Researcher: This site asks a binder to cover a greasy patch of valine, alanine and isoleucine while negotiating the arginines and acidic residues around it. The target is a DUF7111 family protein from the Rhizobium/Agrobacterium group, possibly just one domain, and the binder is a 71-residue minibinder.

Target: MATDIDIKAQALSSARTRILALQEQMTERVLAMAAEVEKLMDVVSATEAKAFLKARCNLPAVELSTYVGFEKALKGAEEVLRTGRVSFPVVKALVAADADTREDVLARIAAGAQIDTREKQALASPVPLSPLSL

Starting binder: MSRRERRRRRNLKAIIFFIWQLLTRAFDRFVAGGAGSFSPEEREYYASLWRELPDKLRELRELEEEDEEEQ

The two are predicted to dock like this:
Amino acid sequence: MATDIDIKAQALSSARTRILALQEQMTERVLAMAAEVEKLMDVVSATEAKAFLKARCNLPAVELSTYVGFEKALKGAEEVLRTGRVSFPVVKALVAADADTREDVLARIAAGAQIDTREKQALASPVPLSPLSL
Amino acid sequence: MSRRERRRRRNLKAIIFFIWQLLTRAFDRFVAGGAGSFSPEEREYYASLWRELPDKLRELRELEEEDEEEQ
């Protein structure tokens, strides 16, 4: 005998789980794409890579500078981005930002990821908590 | 908008998008597990982000308004 509120709450919780899983997959795909574009730029210039990605791979124009610029801006930060489950809009903004801002944001992402890991390891809830009304 | 102002705008967007992503995740955790799922360290971390976001949005809006006035 589920109420309308219980049915909605369960549907929202289920949708949240699926959306979070997709966000994790999106970060992995962003990193994989950046790696493929890096390989492409071993044999062509950045300008040629953009033209190829647009014309032959149907990559949206708004994404071109991000993937072509990723190596210069974010090479070496892949683990931080992966652990932080960083979304494409954040990656795009980081590639466009200057080095000081990137370093600051990456450190803050890493700090947030460490907090999440410690919380999961340190605590076990003896009773599941109900969602709170907002 | 000058070159320095365009750089500041891009940097603000990076910070804002990052804060928004973290606050969205904190909200999802709150819905799933309530306030008790957060340590005191986490609460302070997210509280500081909540305080920072409006300041950064205001700064971005001011840069955009200055650019319009100079047009």
């Amino acid at each position: 005998m589920a109420t309308d509120i219980d049915i909605k709450a369960q549907a929202l919780s289920s949708a949240r789980t699926r959306i979070l899983a997709l966000q994790e997959q999106m970060t992995e795909r962003v990193l994989a794409m950046a790696a493929e574009v890096e390989k492409l730029m071993d044999v062509v210039s950045a300008t040629e890579a953009k033209a190829f990605l647009k014309a032959r791979c149907n990559l949206p124009a708004v994404e071109l500078s991000t993937y072509v610029g990723f190596e210069k801006a974010l090479k070496g930060a892949e683990e931080v981005l992966r652990t932080g489950r960083v979304s494409f809009p954040v990656v795009k903004a980081l590639v466009a930002a200057d080095a000081d801002t990137r370093e600051d944001v990456l450190a803050r992402i890493a700090a947030g990821a460490q907090i999440d890991t410690r919380e999961k390891q340190a605590l076990a809830s003896p009773v599941p908590l109900s969602p709170l009304s907002l | 908008m000058s070159r320095r102002e365009r750089r500041r705008r891009r940097n603000l967007k990076a910070i804002i998008f990052f804060i928004w992503q973290l606050l969205t995740r904190a909200f999802d955790r709150f819905v799933a597990g309530g306030a008790g799922s957060f340590s005191p360290e986490e609460r302070e971390y997210y509280a500081s982000l909540w305080r920072e976001l409006p300041d950064k949005l205001r700064e971005l809006r001011e840069l955009e308004e200055e650019d319009e006035e100079e047009q």

How do they meet?

Modeller: Every structure and outcome here is a computational prediction, with no assay behind it. The binder's first helix lays A14, F17 and F18 across the nonpolar patch, flanked by hydrogen bonds from N11, Q21 and R25. Its second helix covers target I115 and forms salt bridges with target R108 and R118. Each variant is built on the incumbent, the best design so far, and compared with it.

Researcher: Where does the variant with R25M and E41W land?

Modeller: Below the incumbent, as predicted. Binder R25 hydrogen-bonds to the backbone of target G84 and R85, while binder E41 pairs with target R118. Methionine and tryptophan cannot reproduce those interactions, though the variant has no reliable pose and neither substitution can be blamed alone.

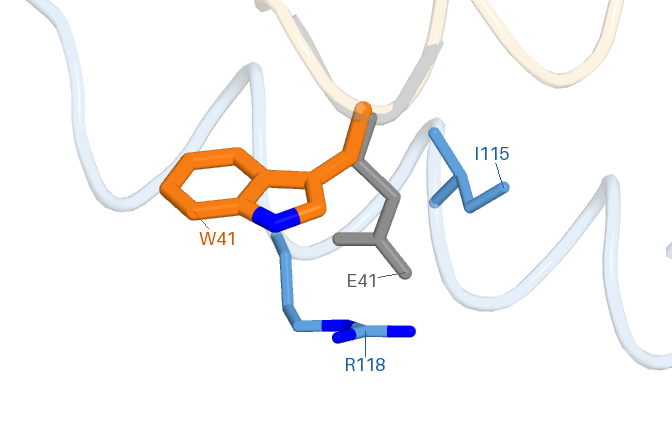
E41W overlaid on the earlier pose near target I115 and R118, with the old side chain gray, the new one orange and target residues blue. Dashes in these pictures mark polar contacts in a single prediction; the discussion ignores those that don't recur across predictions.

Researcher: If we introduce I19K and L49V, should we expect improvement?

Modeller: No, expect a decline. Both original residues, one on each binder helix, only graze target R108. Lysine could bring an unwelcome positive charge near that arginine, and valine has less reach, but the new pose is too uncertain to confirm either idea.

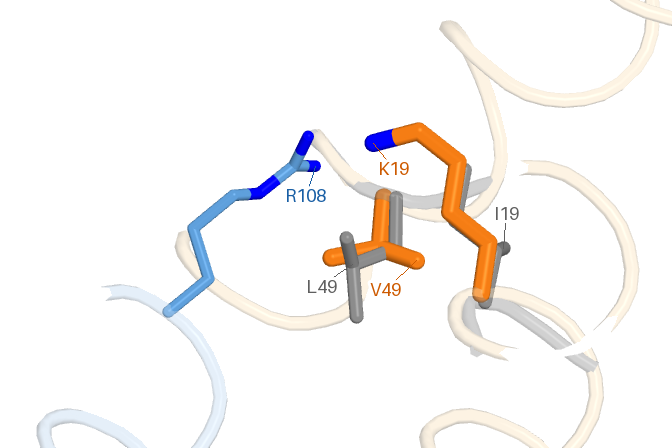
I19K and L49V overlaid on the earlier pose, with target R108.

Researcher: True or false: Q21F would outperform the incumbent.

Modeller: False, it is predicted to underperform. Binder Q21 rests against target V86 and V90 and hydrogen-bonds to S87 and the backbone of R85 and S87. No dependable pose emerges, but a phenyl ring would presumably leave those polar partners unsatisfied.

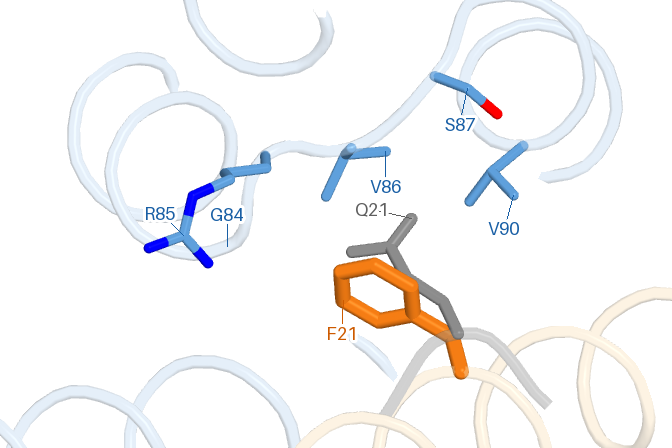
Q21F with target R85, V86, S87 and V90.

Researcher: Where does R7Y with S37E land?

Modeller: Lower in the predictions, with no settled pose. Binder R7 skims target D98, and S37, in the binder's loop, skims target E119. Losing a positive charge near one acid and adding a negative charge near another could both hurt.

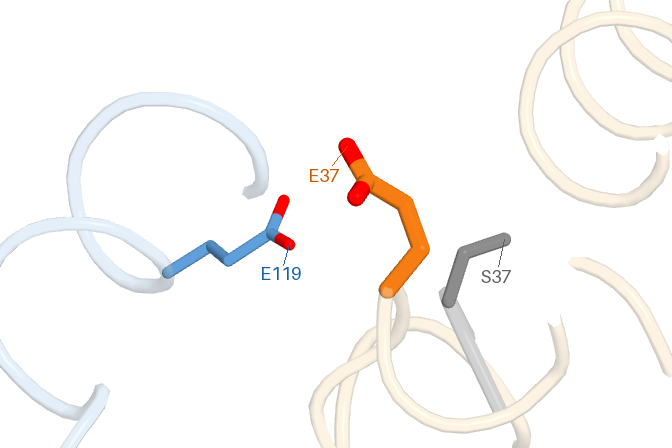
S37E beside target E119.

Researcher: Should we expect I19F to help?

Modeller: No, expect a decline. Binder I19 has only marginal contact with target R108, and the phenylalanine's placement is uncertain. The ring may be too bulky here, but the contacts do not explain the result.

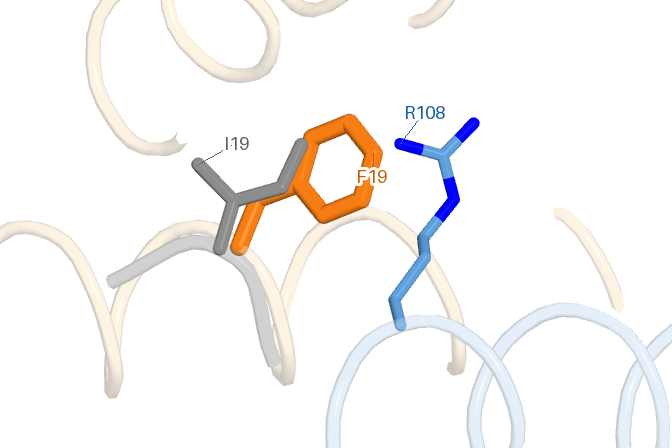
I19F beside target R108.

Researcher: True or false: F30M would beat the incumbent.

Modeller: False, the two are predicted to tie. F30, on the binder's first helix, has no consistent contact with the target, so another nonpolar residue plausibly changes little. The variant's pose is uncertain, however.

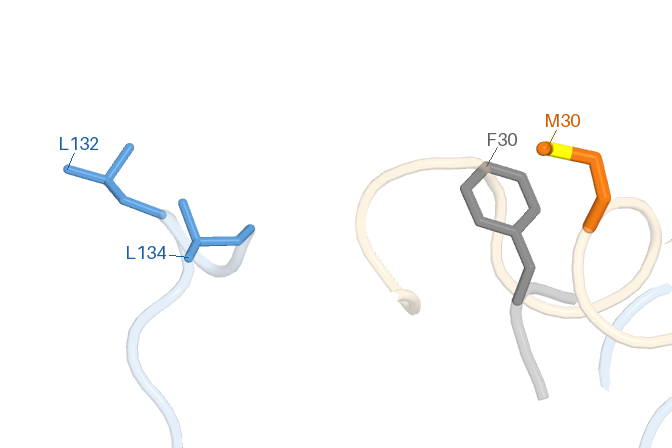
F30M with target L132 and L134.

Researcher: How does N11Q rank?

Modeller: Below the incumbent in the modelling. Binder N11 hydrogen-bonds to target T101 and to both the backbone and side chain of D98. Glutamine keeps the amide but adds a methylene, which may overshoot those partners. Its own pose is unresolved.

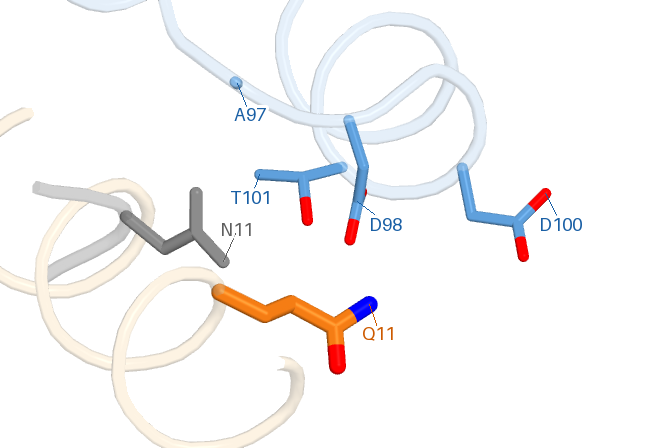
N11Q with target A97, D98, D100 and T101.

Researcher: Should we expect a gain from E42Q?

Modeller: Yes, improvement is expected. E42, on the binder's second helix, lies against target I115 with its negative charge close to D116 and E119. Glutamine keeps the I115 contact and hydrogen-bonds to both acids, apparently turning repulsion into attraction with little change in size. The close approach of like charges between binder R25 and target R85 also disappears. E42Q is carried forward.

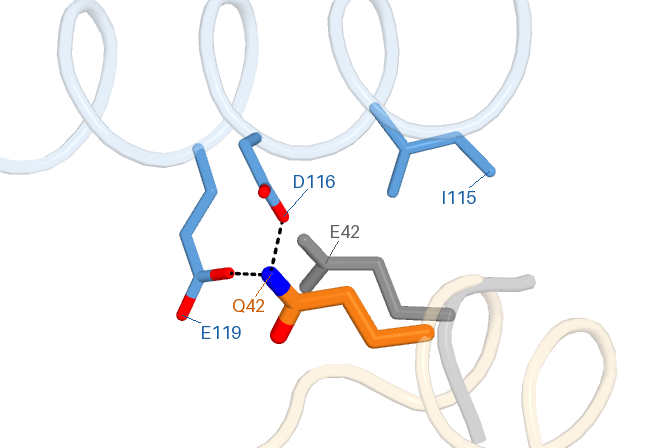
E42Q with target I115, D116 and E119.

Researcher: True or false: R10Y with R25K would outperform this incumbent.

Modeller: False, it is predicted to fall far short, without a credible pose. Binder R10 now only brushes target A96, while binder R25 still bonds to the G84 and R85 backbone. Lysine retains the charge but may not replace arginine's broad, forked donor group. The tyrosine could also be responsible.

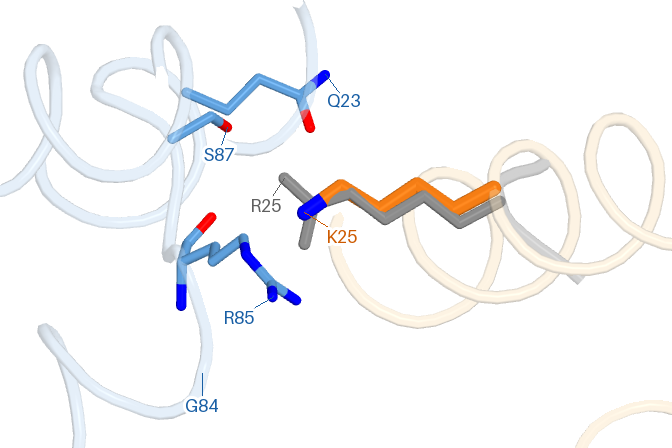
R25K overlaid on the earlier pose, with target Q23, G84, R85 and S87.

Researcher: Where does R10H alone land?

Modeller: Lower, by prediction. Arginine's light touch on target A96 hardly accounts for that, and histidine yields no trustworthy pose. The starting model does show binder R10 bonding to the A96 backbone, so its reach may matter.

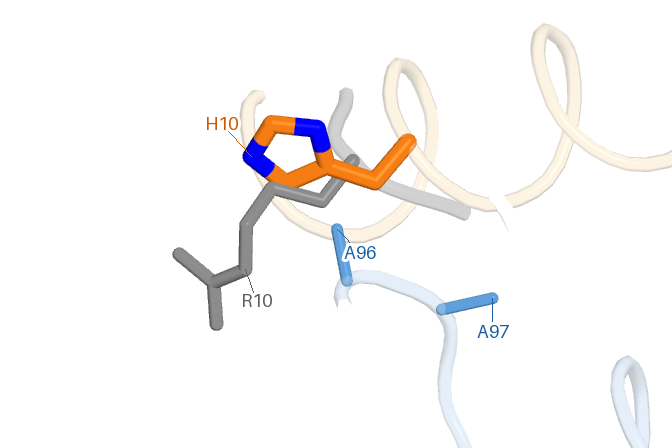
R10H with target A96 and A97.

Researcher: Would A14E with Q21R improve the binder?

Modeller: No, expect a steep decline. Binder A14 sits against target A93, where glutamate would probably force a larger, charged group onto a nonpolar surface. Arginine at binder position 21 could disrupt the bonds to target S87. The pose is indeterminate, and the two effects cannot be separated.

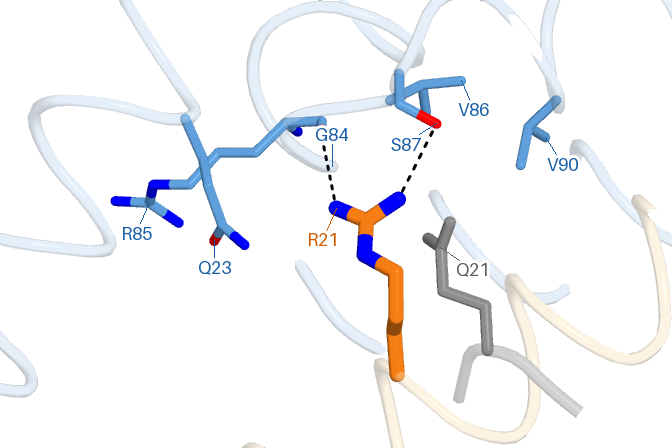
Q21R with target R85, V86, S87 and V90.

Researcher: True or false: F18W would outperform the incumbent.

Modeller: True, and by a wide predicted margin. Binder F18 contacts target V105, R108 and I109. Tryptophan keeps V105 and I109 and reaches V86 and V90 in place of R108, suggesting that the larger ring fills the hydrophobic patch better. The pose shifts too: binder N11 gains a hydrogen bond to target T101, binder F17 meets target A93, and binder Q42 bonds to the target's I115 backbone. F18W joins the incumbent.

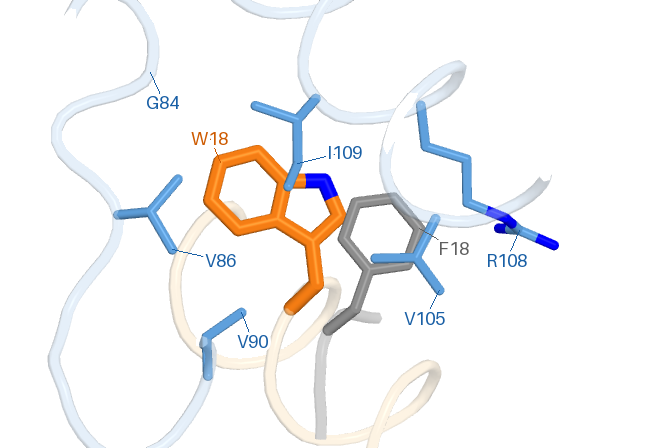
F18W with target V86, V90, V105, R108 and I109.

Researcher: With W18 present, where does Q21F land?

Modeller: Far below the incumbent in the predictions. In the shifted pose, binder Q21 bonds to target S87 and the backbone of R85 and S87. Phenylalanine has no secure placement, and its decline in both backgrounds suggests that these bonds matter.

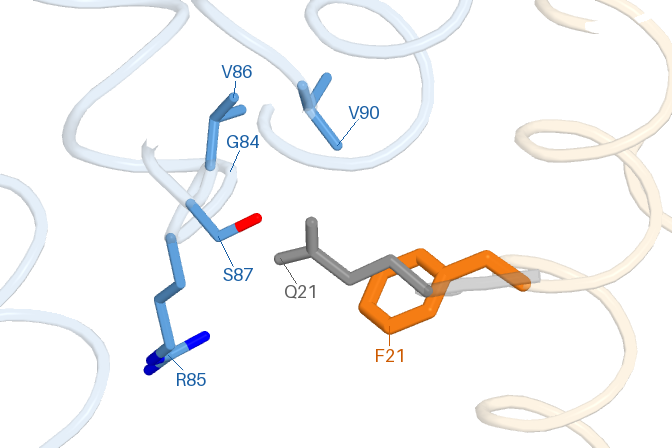
Q21F in the W18 background, with target R85, V86, S87 and V90.

Researcher: Should we expect N11Y to be an improvement?

Modeller: No, expect a large drop. Binder N11 nestles against target T101, bonding to it and to D98. The tyrosine variant cannot be placed reliably. Taken with N11Q, this suggests a spacing suited to a short amide.

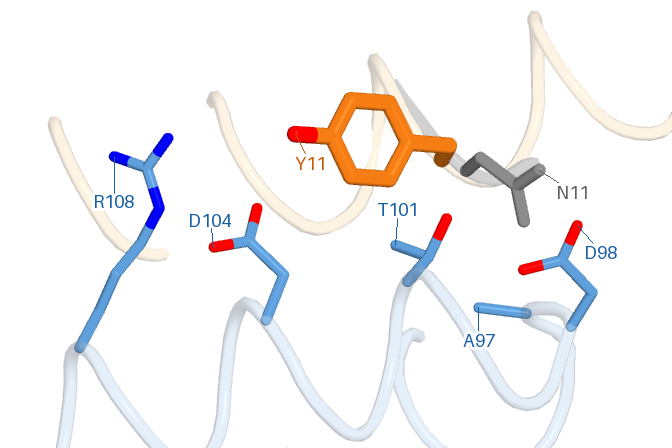
N11Y overlaid on the earlier pose, with target D98, T101, D104 and R108.

Researcher: True or false: K13I with W18H would come out ahead.

Modeller: False, it is predicted to trail badly, with no convincing pose. Binder K13 scarcely reaches target A93, whereas binder W18 covers target V86, V90, V105 and I109. The smaller, more polar histidine is the likelier culprit, although it is not isolated.

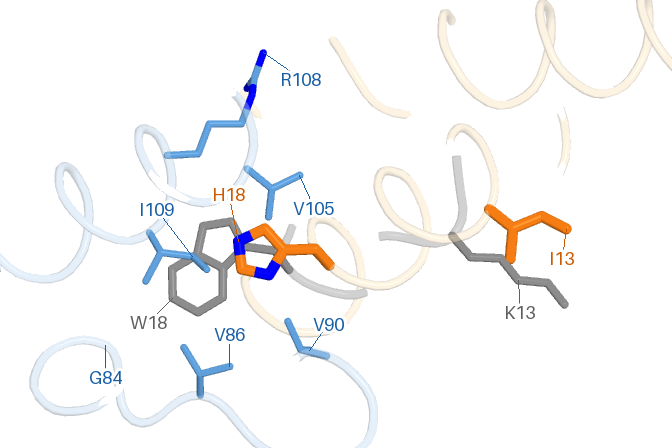
W18H and K13I, with target V86, V90, V105 and I109.

Researcher: Where does R7S land?

Modeller: Far lower, as computed. Arginine and serine both make only glancing contact with target D98, and binder Q42 loses its bond to the target's I115 backbone. Longer-range attraction between arginine and D98 may matter, but the contacts do not explain so large a drop.

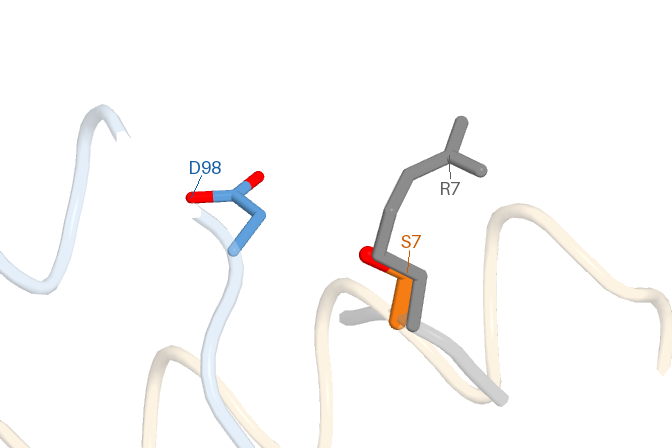
R7S beside target D98.

Researcher: If we introduce L49Y, should the binder improve?

Modeller: Yes, improvement is expected. Binder L49 hardly reaches target R108, while tyrosine lies against it, and aromatic rings generally make good partners for arginine. Binder Y45 also gains contact with target A111, and binder Q42 exchanges its bond to the I115 backbone for one to target D116. L49Y is kept.

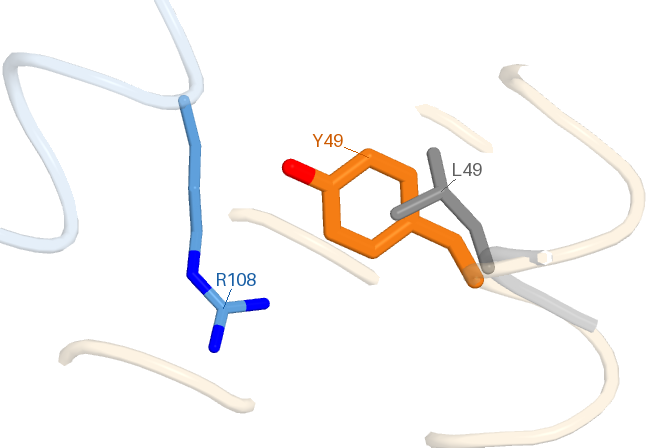
L49Y beside target R108.

Researcher: True or false: K13L with I19L would outperform the incumbent.

Modeller: True, it is predicted to do better. Before and after, binder positions 13 and 19 only skirt target A93 and R108, respectively, and binder Q21 loses its bond to the target's R85 backbone. The contacts therefore offer no explanation. Leucine may stabilize the first helix, but neither substitution can take sole credit. Both are retained.

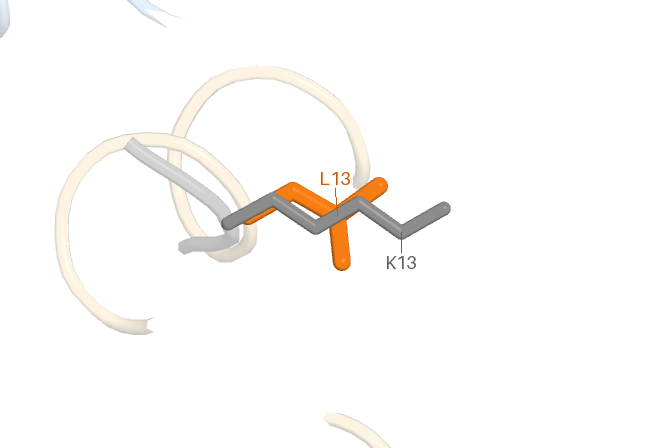
K13L, with no target residue close enough to draw.

Researcher: Where does E41D land?

Modeller: On par in the predictions. Aspartate preserves the salt bridge to target R118 but loses glutamate's contact with target I115, suggesting that charge matters more than length here. The incumbent keeps E41.

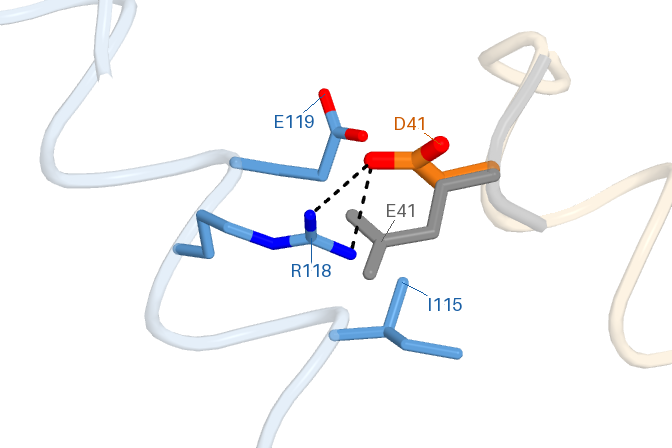
E41D with target I115, R118 and E119.

Researcher: Which design is best overall?

Modeller: The one carrying K13L, F18W, I19L, E42Q and L49Y. It is predicted to be far better than the start, and its interface is modelled with confidence.

Final binder: MSRRERRRRRNLLAIIFWLWQLLTRAFDRFVAGGAGSFSPEQREYYASYWRELPDKLRELRELEEEDEEEQ

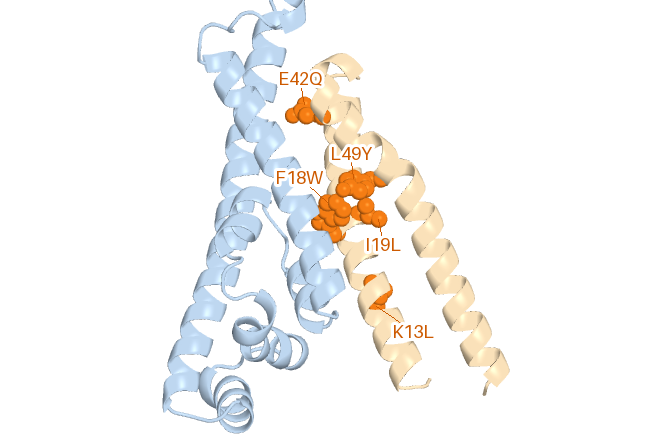
The final complex, with the target pale blue, the binder pale orange and side chains that differ from the start as orange spheres.

Researcher: What does this target want from a binder?

Modeller: The predictions favor a large hydrophobic ring at binder position 18, where tryptophan finally contacts target V90, V105, R108 and I109. Beside it, small A14 and aromatic F17 cover target A93. Precisely sized hydrogen-bonding groups flank this core: binder N11 for target D98 and T101, binder Q21 for target S87, and binder R25 for the target's G84 and R85 backbone, although R25 is never changed alone.

On the binder's second helix, they favor a neutral amide at 42 near target D116 and E119, an acid at 41 for target R118, and tyrosine at 49 against target R108. Binder Y45, which covers target A111, G112 and I115, and binder E52, which pairs with target R108, contribute contacts but are untested. Arginines at binder positions 7 and 10 look worth keeping despite their modest contacts, as do the leucines at 13 and 19 as a pair.

The predictions argue against an acid at binder position 42, longer side chains at 11, and phenylalanine at 19 or 21. Added bulk is favored where it meets the hydrophobic patch or target R108 from positions 18 and 49, and disfavored where it displaces a well-fitted hydrogen-bonding group.